# Tuning a nanobody against a DUF3168 domain

A surface built from β-strands poses an awkward chemical problem when exposed aromatic rings lie beside acidic and basic side chains. A binder has to cover the rings without stranding the charges. This site belongs to a DUF3168 domain-containing protein from the Brucella/Ochrobactrum group, and the binder was a nanobody. Nothing here was made or assayed, so all structures and effects on binding are predictions.

Target sequence: MASLSNSLQVAVYNRLLAFTPLTDIVGSGVYDMSTLEAAYPYVTLGDEYNFQDDVTCKKSYRVYFQVDGWSDHRGYKEVKEIAQAVNDALHEYPLDVAGYRLISLSRIKTEYIRQPDGILSHSVSDFLAYIEAL

Starting nanobody: QVQLVESGGGLVQAGGSLRLSCAASGSVSRILDAGWYRQAPGKQREVVATSTAGGITDYADSVKGRFTISRDNDKNTVDLQMNNLKPEDTADYYCRADILGEDRSVAEYWGQGTQVTVSS

Folding the sequences together gives this model.
């Protein structure tokens, strides 16, 4: 039985891989966790926080999740392009979340982080999904 | 450590106004989804107003047109302006917020509550 978390992750993963402006940058490099041998640039699906609405009888959820961009290009240009493509792919997009009804999906915040070595660039985009069980 | 602190409650005459404030303090990067809830004696807690991280607000039917939720992301506050108060608005009012911490984790918090009493 697919959980909300698994169904949402699959939907996000499939959407990102289907979004040409992103895949023109990262190719098939969309992963559900960092791998030791992932080639830059790439995107990872990060932490997820799931809350059930406890004041209604309906099974509805607020799901916060992160999508990270990674680039070894000097400067922030490539990682900003990755983050923009991720936002364009997901913001207000009607994901097909198996077993659930997506009410809304929006980007909350994007941050850019330079790694200590000064070579790697990292973006963290936070999203909020409102979801109901079917 | 994050804490939500409500203020602004008290005794008011029917038809009057109050402004409740909920301040998030501690290791707070941003208030995400937040809302005001209330519980009258002997009744279940009910939603009064909500504000999503994306800026969408929603209200219980019983307060539409009288109450306004607003937020200040720079001050990490979520306020409830309550106008044209009625005796049935008498309740303990609670702030709830999903908080993005400075460590980028997300957790839900509730405030301690503030009492609103509306006299006829």
């Amino acid at each position: 039985m697919a959980s909300l978390s698994n169904s949402l992750q699959v939907a996000v993963y499939n959407r990102l891989l289907a979004f040409t402006p992103l895949t023109d940058i990262v190719g098939s490099g969309v992963y559900d966790m960092s791998t030791l041998e992932a080639a830059y640039p790439y995107v990872t699906l990060g932490d997820e926080y799931n809350f059930q609405d406890d004041v209604t009888c309906k099974k509805s959820y607020r799901v916060y999740f992160q999508v990270d961009g990674w680039s070894d290009h000097r400067g922030y240009k490539e990682v900003k392009e990755i983050a923009q493509a991720v936002n364009d792919a997901l913001h207000e997009y009607p994901l097909d979340v198996a077993g659930y009804r997506l009410i809304s999906l929006s980007r909350i915040k994007t941050e850019y982080i330079r790694q200590p070595d000064g070579i790697l660039s990292h973006s963290v985009s936070d999203f909020l999904a409102y979801i109901e069980a079917l | 450590q994050v804490q939500l602190v409500e203020s602004g409650g008290g005794l008011v005459q029917a038809g009057g106004s109050l402004r409740l404030s909920c301040a998030a303090s501690g290791s707070v990067s941003r208030i995400l989804d937040a809302g005001w809830y209330r519980q009258a004696p002997g009744k279940q807690r009910e939603v009064v107003a909500t504000s999503t991280a994306g800026g969408i607000t929603d209200y219980a039917d019983s307060v539409k047109g009288r109450f306004t939720i607003s937020r200040d992301n720079d001050k990490n506050t979520v306020d409830l302006q309550m106008n044209n108060l009625k005796p049935e608005d008498t309740a303990d009012y609670y702030c709830r917020a999903d908080i993005l911490g400075e460590d980028r984790s997300v957790a839900e918090y509730w405030g301690q509550g503030t009492q609103v009493t509306v006299s006829s």

Numbering runs sequentially along each chain, without an antibody scheme. Every swap was made in the nanobody, on the best design so far, called the baseline.

## Trial 1: position 106

Swapping V to G at position 106 was disfavored by the calculation. This CDR3 valine had nestled against target Y49, F51 and Y64. Glycine probably left those rings uncovered, and no reliable binding arrangement emerged.

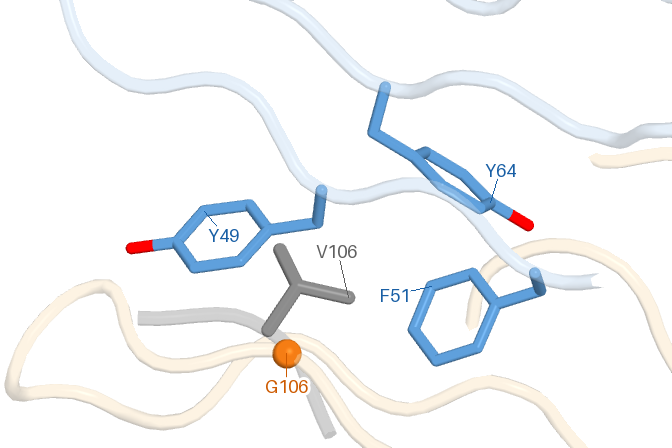
V to G at position 106 beside Y49, F51 and Y64, with the old side chain gray, the new orange and target residues blue. Throughout, dashed lines are the polar contacts of just the one model drawn; only those that persist from model to model count as bonds in the text.

## Trial 2: positions 29 and 104

The calculation disfavored S to N at position 29 combined with R to Y at position 104. In CDR1, S29 had only grazed target K109, while R104 in CDR3 rested on target V124. The variant's placement was uncertain, and neither swap could be blamed individually.

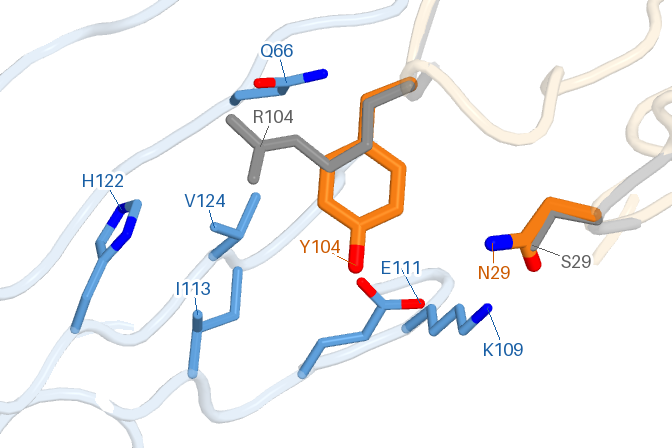
The swaps to N29 and Y104, overlaid on the earlier pose near target Q66, K109, E111 and V124.

## Trial 3: position 98

D to S at position 98 was disfavored. The CDR3 aspartate had formed a salt bridge with target R62 while hydrogen-bonding to and leaning on target Y64. Serine is shorter and neutral, which may explain why no dependable complex was found.

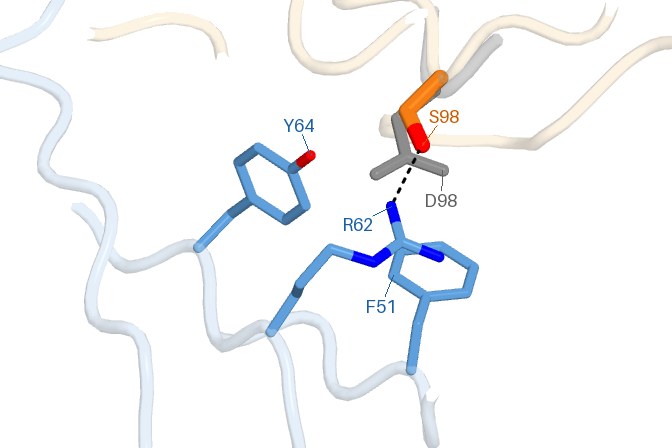
D to S at position 98, with target F51, R62 and Y64.

## Trial 4: position 98

With D to E at position 98, the calculation disfavored the variant. Glutamate kept the charge but reached one carbon farther, and the pose became unreliable. Engaging target R62 and Y64 together apparently depended on length as well as charge.

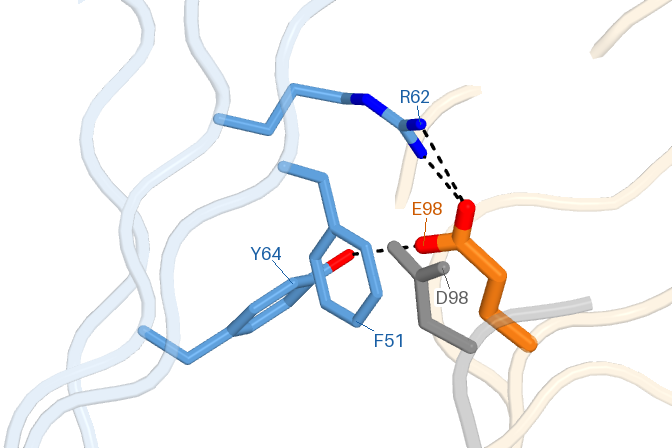
D to E at position 98, with target F51, R62 and Y64.

## Trial 5: positions 105 and 108

S to I at position 105, paired with E to Y at position 108, was disfavored. Within CDR3, S105 had touched target Y49, and E108 had lain against target F51 while pairing with R62. No trustworthy pose remained, perhaps from lost charge, added bulk or both.

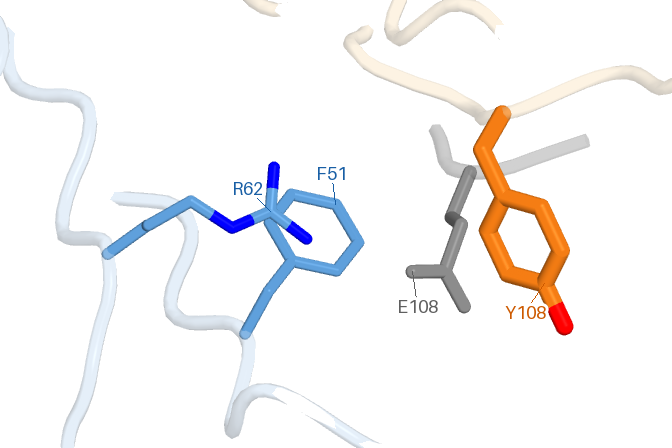
E to Y at position 108, with target F51 and R62.

## Trial 6: position 96

The calculation disfavored R to F at position 96. This CDR3 arginine sat near target R62, so removing it might have relieved repulsion, yet the variant could not be placed reliably. The contacts did not explain this.

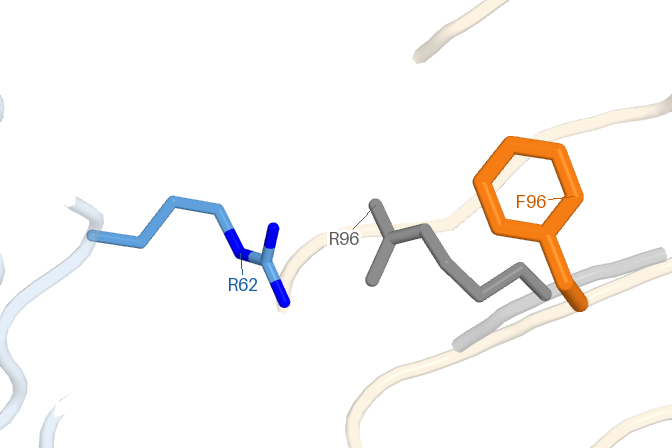
R to F at position 96, with target R62.

## Trial 7: position 107

A to V at position 107 came out disfavored. The CDR3 alanine had merely brushed target F51, and valine gave no settled pose. A branched side chain may have disturbed the neighboring binder residues V106 and E108.

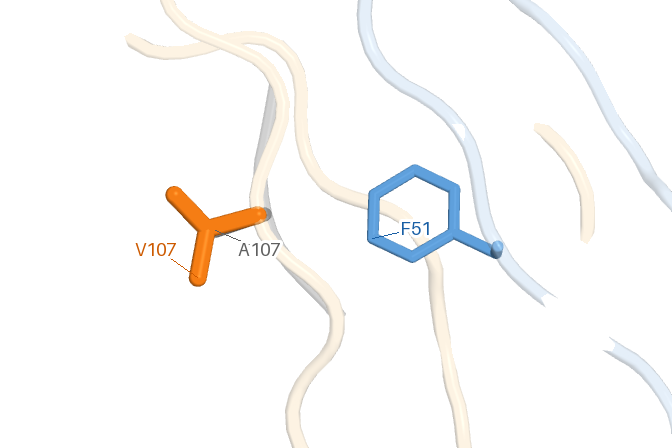
A to V at position 107, with target F51.

## Trial 8: positions 30 and 54

R to S at position 30, together with G to N at position 54, was favored by the calculation, and both entered the baseline. In CDR1, R30 had hydrogen-bonded to the backbone of target I108, whereas serine only skimmed K109. In CDR2, G54 had lacked a lasting contact, but asparagine hydrogen-bonded to target S106.

Binder R104 also gained a hydrogen bond to target Q66, though it came near the positive K109. The new bonds may have outweighed the lost one, but neither swap was tried alone.

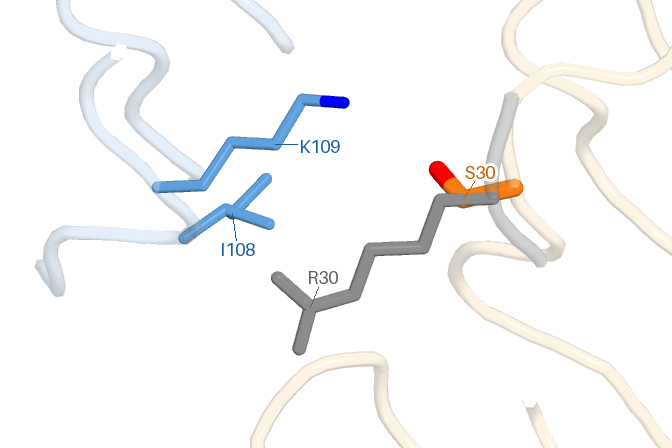
R to S at position 30, with target I108 and K109.

## Trial 9: positions 100 and 108

Combining L to Y at position 100 with E to I at position 108 was disfavored. In CDR3, L100 had scarcely reached target K109 and D126, while tyrosine lay against both and hydrogen-bonded to D126. Isoleucine still covered target F51 but could not form the salt bridge to R62.

Binder D33 took up a salt bridge with R62 but lost its backbone hydrogen bond to Y64. Binder A53 left target I108, and R104 lost its bond to Q66, suggesting a wider shift.

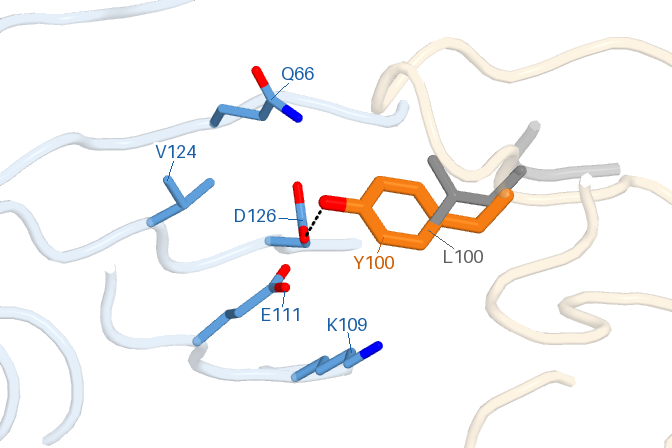
L to Y at position 100, with target Q66, K109, E111, V124 and D126.

## Trial 10: positions 29 and 98

The calculation strongly disfavored S to K at position 29 with D to N at position 98, and gave no credible pose. Lysine put positive charge where serine had grazed target K109. Asparagine kept aspartate's shape without the charge that paired with target R62. Either could have hurt.

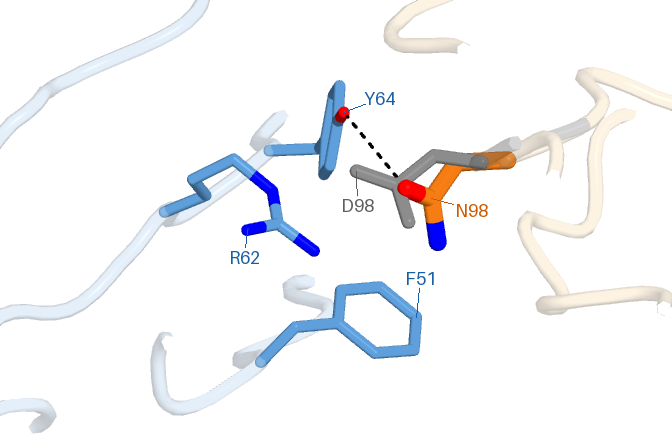
D to N at position 98, with target F51, R62 and Y64.

## Trial 11: position 106

V to A at position 106 was heavily disfavored, leaving the binding mode unresolved. Like glycine, alanine was probably too small to replace valine against target Y49, F51 and Y64.

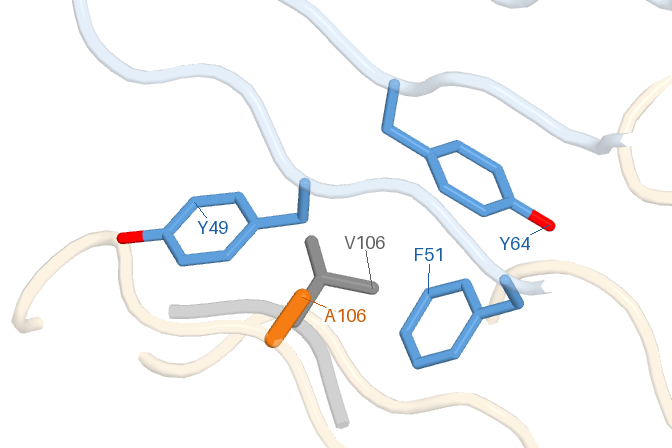
V to A at position 106, with target Y49, F51 and Y64.

## Trial 12: position 100

L to Y at position 100, on its own, was favored and joined the baseline. Tyrosine turned leucine's glancing contact with target D126 into close contact and a hydrogen bond. Binder R104 moved away from K109, gave up a salt bridge with D126 and switched to a backbone hydrogen bond with Q66.

Since trial 9 had used the same baseline, its setback pointed to the isoleucine at position 108.

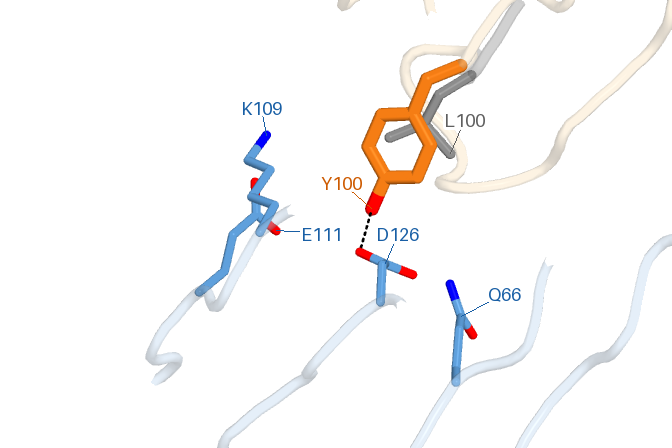
L to Y at position 100, with target Q66, K109, E111 and D126.

## Trial 13: positions 53 and 106

A to W at position 53 plus V to D at position 106 was sharply disfavored, with no convincing complex. Tryptophan may have crowded target I108, which the CDR2 alanine had touched. Aspartate brought a charge to the aromatic patch that valine had covered. Their effects could not be separated.

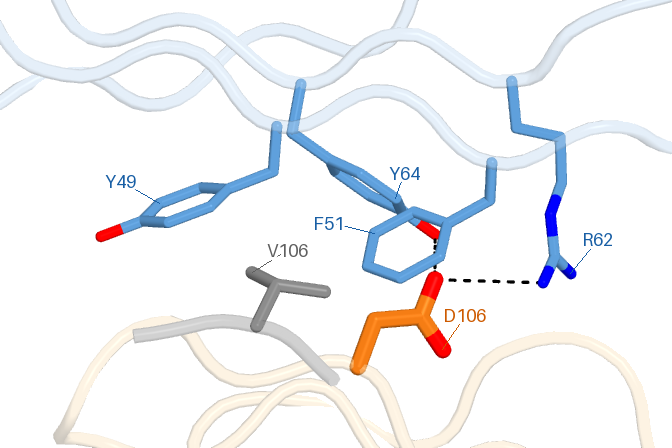
V to D at position 106, with target Y49, F51, R62 and Y64.

## Trial 14: positions 33 and 106

D to T at position 33 with V to A at position 106 was strongly disfavored by the calculation. In CDR1, D33 had rested against target R62 and made a backbone hydrogen bond with Y64. No reliable pose survived, but alanine at 106 had done that alone earlier, so little was learned about threonine.

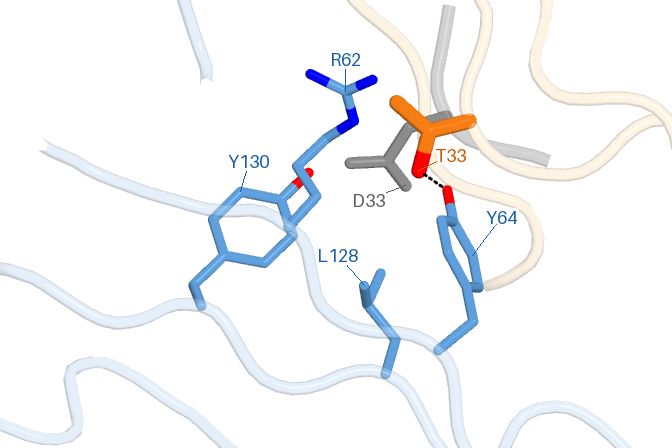
D to T at position 33, with target R62, Y64, L128 and Y130.

## Trial 15: positions 100 and 102

The calculation favored Y to R at position 100 alongside E to Y at position 102, and both were carried forward. Arginine replaced tyrosine's hydrogen bond to target D126 with a salt bridge. Binder R104 regained its earlier bond to Q66 and its salt bridge with D126.

Neither residue at CDR3 position 102 held a steady target contact. Charge pairing plausibly helped, although removing a glutamate from a loop facing acidic residues may also have mattered.

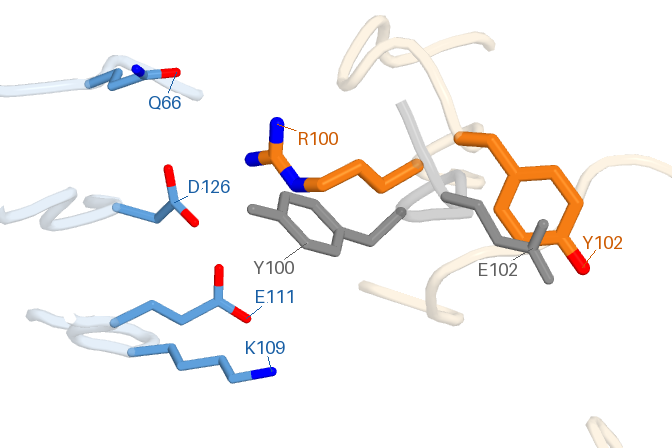
The swaps to R100 and Y102, with target Q66, K109, E111 and D126.

## Trial 16: positions 104 and 105

R to V at position 104 with S to L at position 105 was disfavored by a wide margin. R104 had been hydrogen-bonding to target Q66 and forming salt bridges with E111 and D126, which valine cannot do. Leucine added bulk where serine met target Y49. Either might explain the lack of a dependable pose.

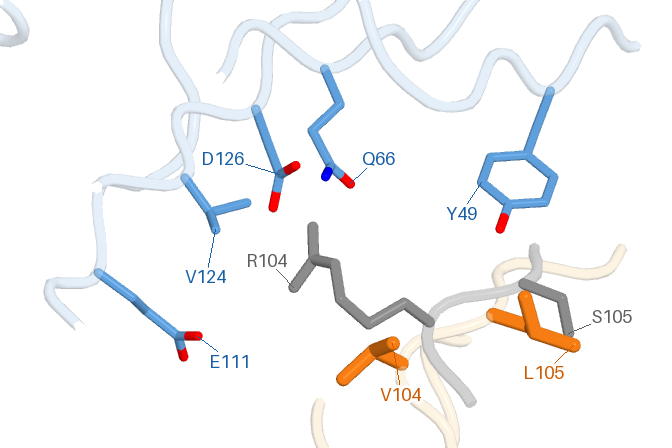
The swaps to V104 and L105, with target Y49, Q66, E111, V124 and D126.

## Trial 17: positions 33 and 104

D to W at position 33 and R to L at position 104 were together strongly disfavored. Tryptophan stayed against target R62 and hydrogen-bonded to Y130, but the backbone bond with Y64 disappeared. Leucine lost arginine's polar network and only brushed target Y49.

Binder N54 gained contact with target I108 and D98 with F51, while A53 left I108 and V106 left Y64. The new packing apparently could not offset the losses.

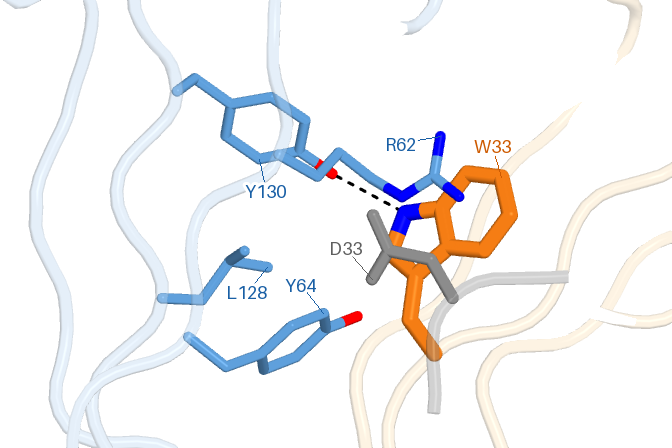
D to W at position 33, with target R62, Y64, L128 and Y130.

## What this target wants from a binder

The best design came from trial 15 and carried S30, N54, R100 and Y102. The calculation favored it greatly over the start and placed its interface with confidence, although N54's bond to target S106 was no longer evident.

Final nanobody: QVQLVESGGGLVQAGGSLRLSCAASGSVSSILDAGWYRQAPGKQREVVATSTANGITDYADSVKGRFTISRDNDKNTVDLQMNNLKPEDTADYYCRADIRGYDRSVAEYWGQGTQVTVSS

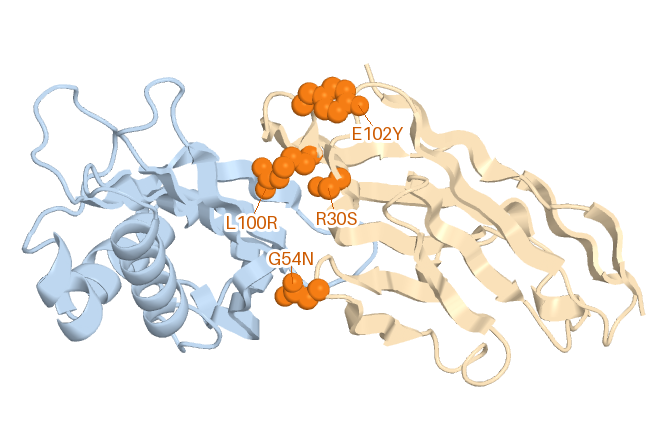
The final complex, with the target pale blue, the binder pale orange and side chains differing from the start as orange spheres.

The predictions favor an interface carried mainly by CDR3. They call for a compact hydrophobic valine at 106 against target Y49, F51 and Y64, with aspartate at 98 and glutamate at 108 pairing with target R62. Position 100 suits a polar side chain that reaches target D126, with arginine in the best design. Arginine at 104 serves target Q66, E111 and D126, though it was only ever replaced alongside other swaps. Binder L32, D33, Y37, A53 and S105 supply supporting contacts.

The predictions argue against shrinking V106, changing the length or charge of D98, or trading E108 or R104 for uncharged residues. They also discourage valine at 107 and phenylalanine at 96, even though R96 sits beside a like charge.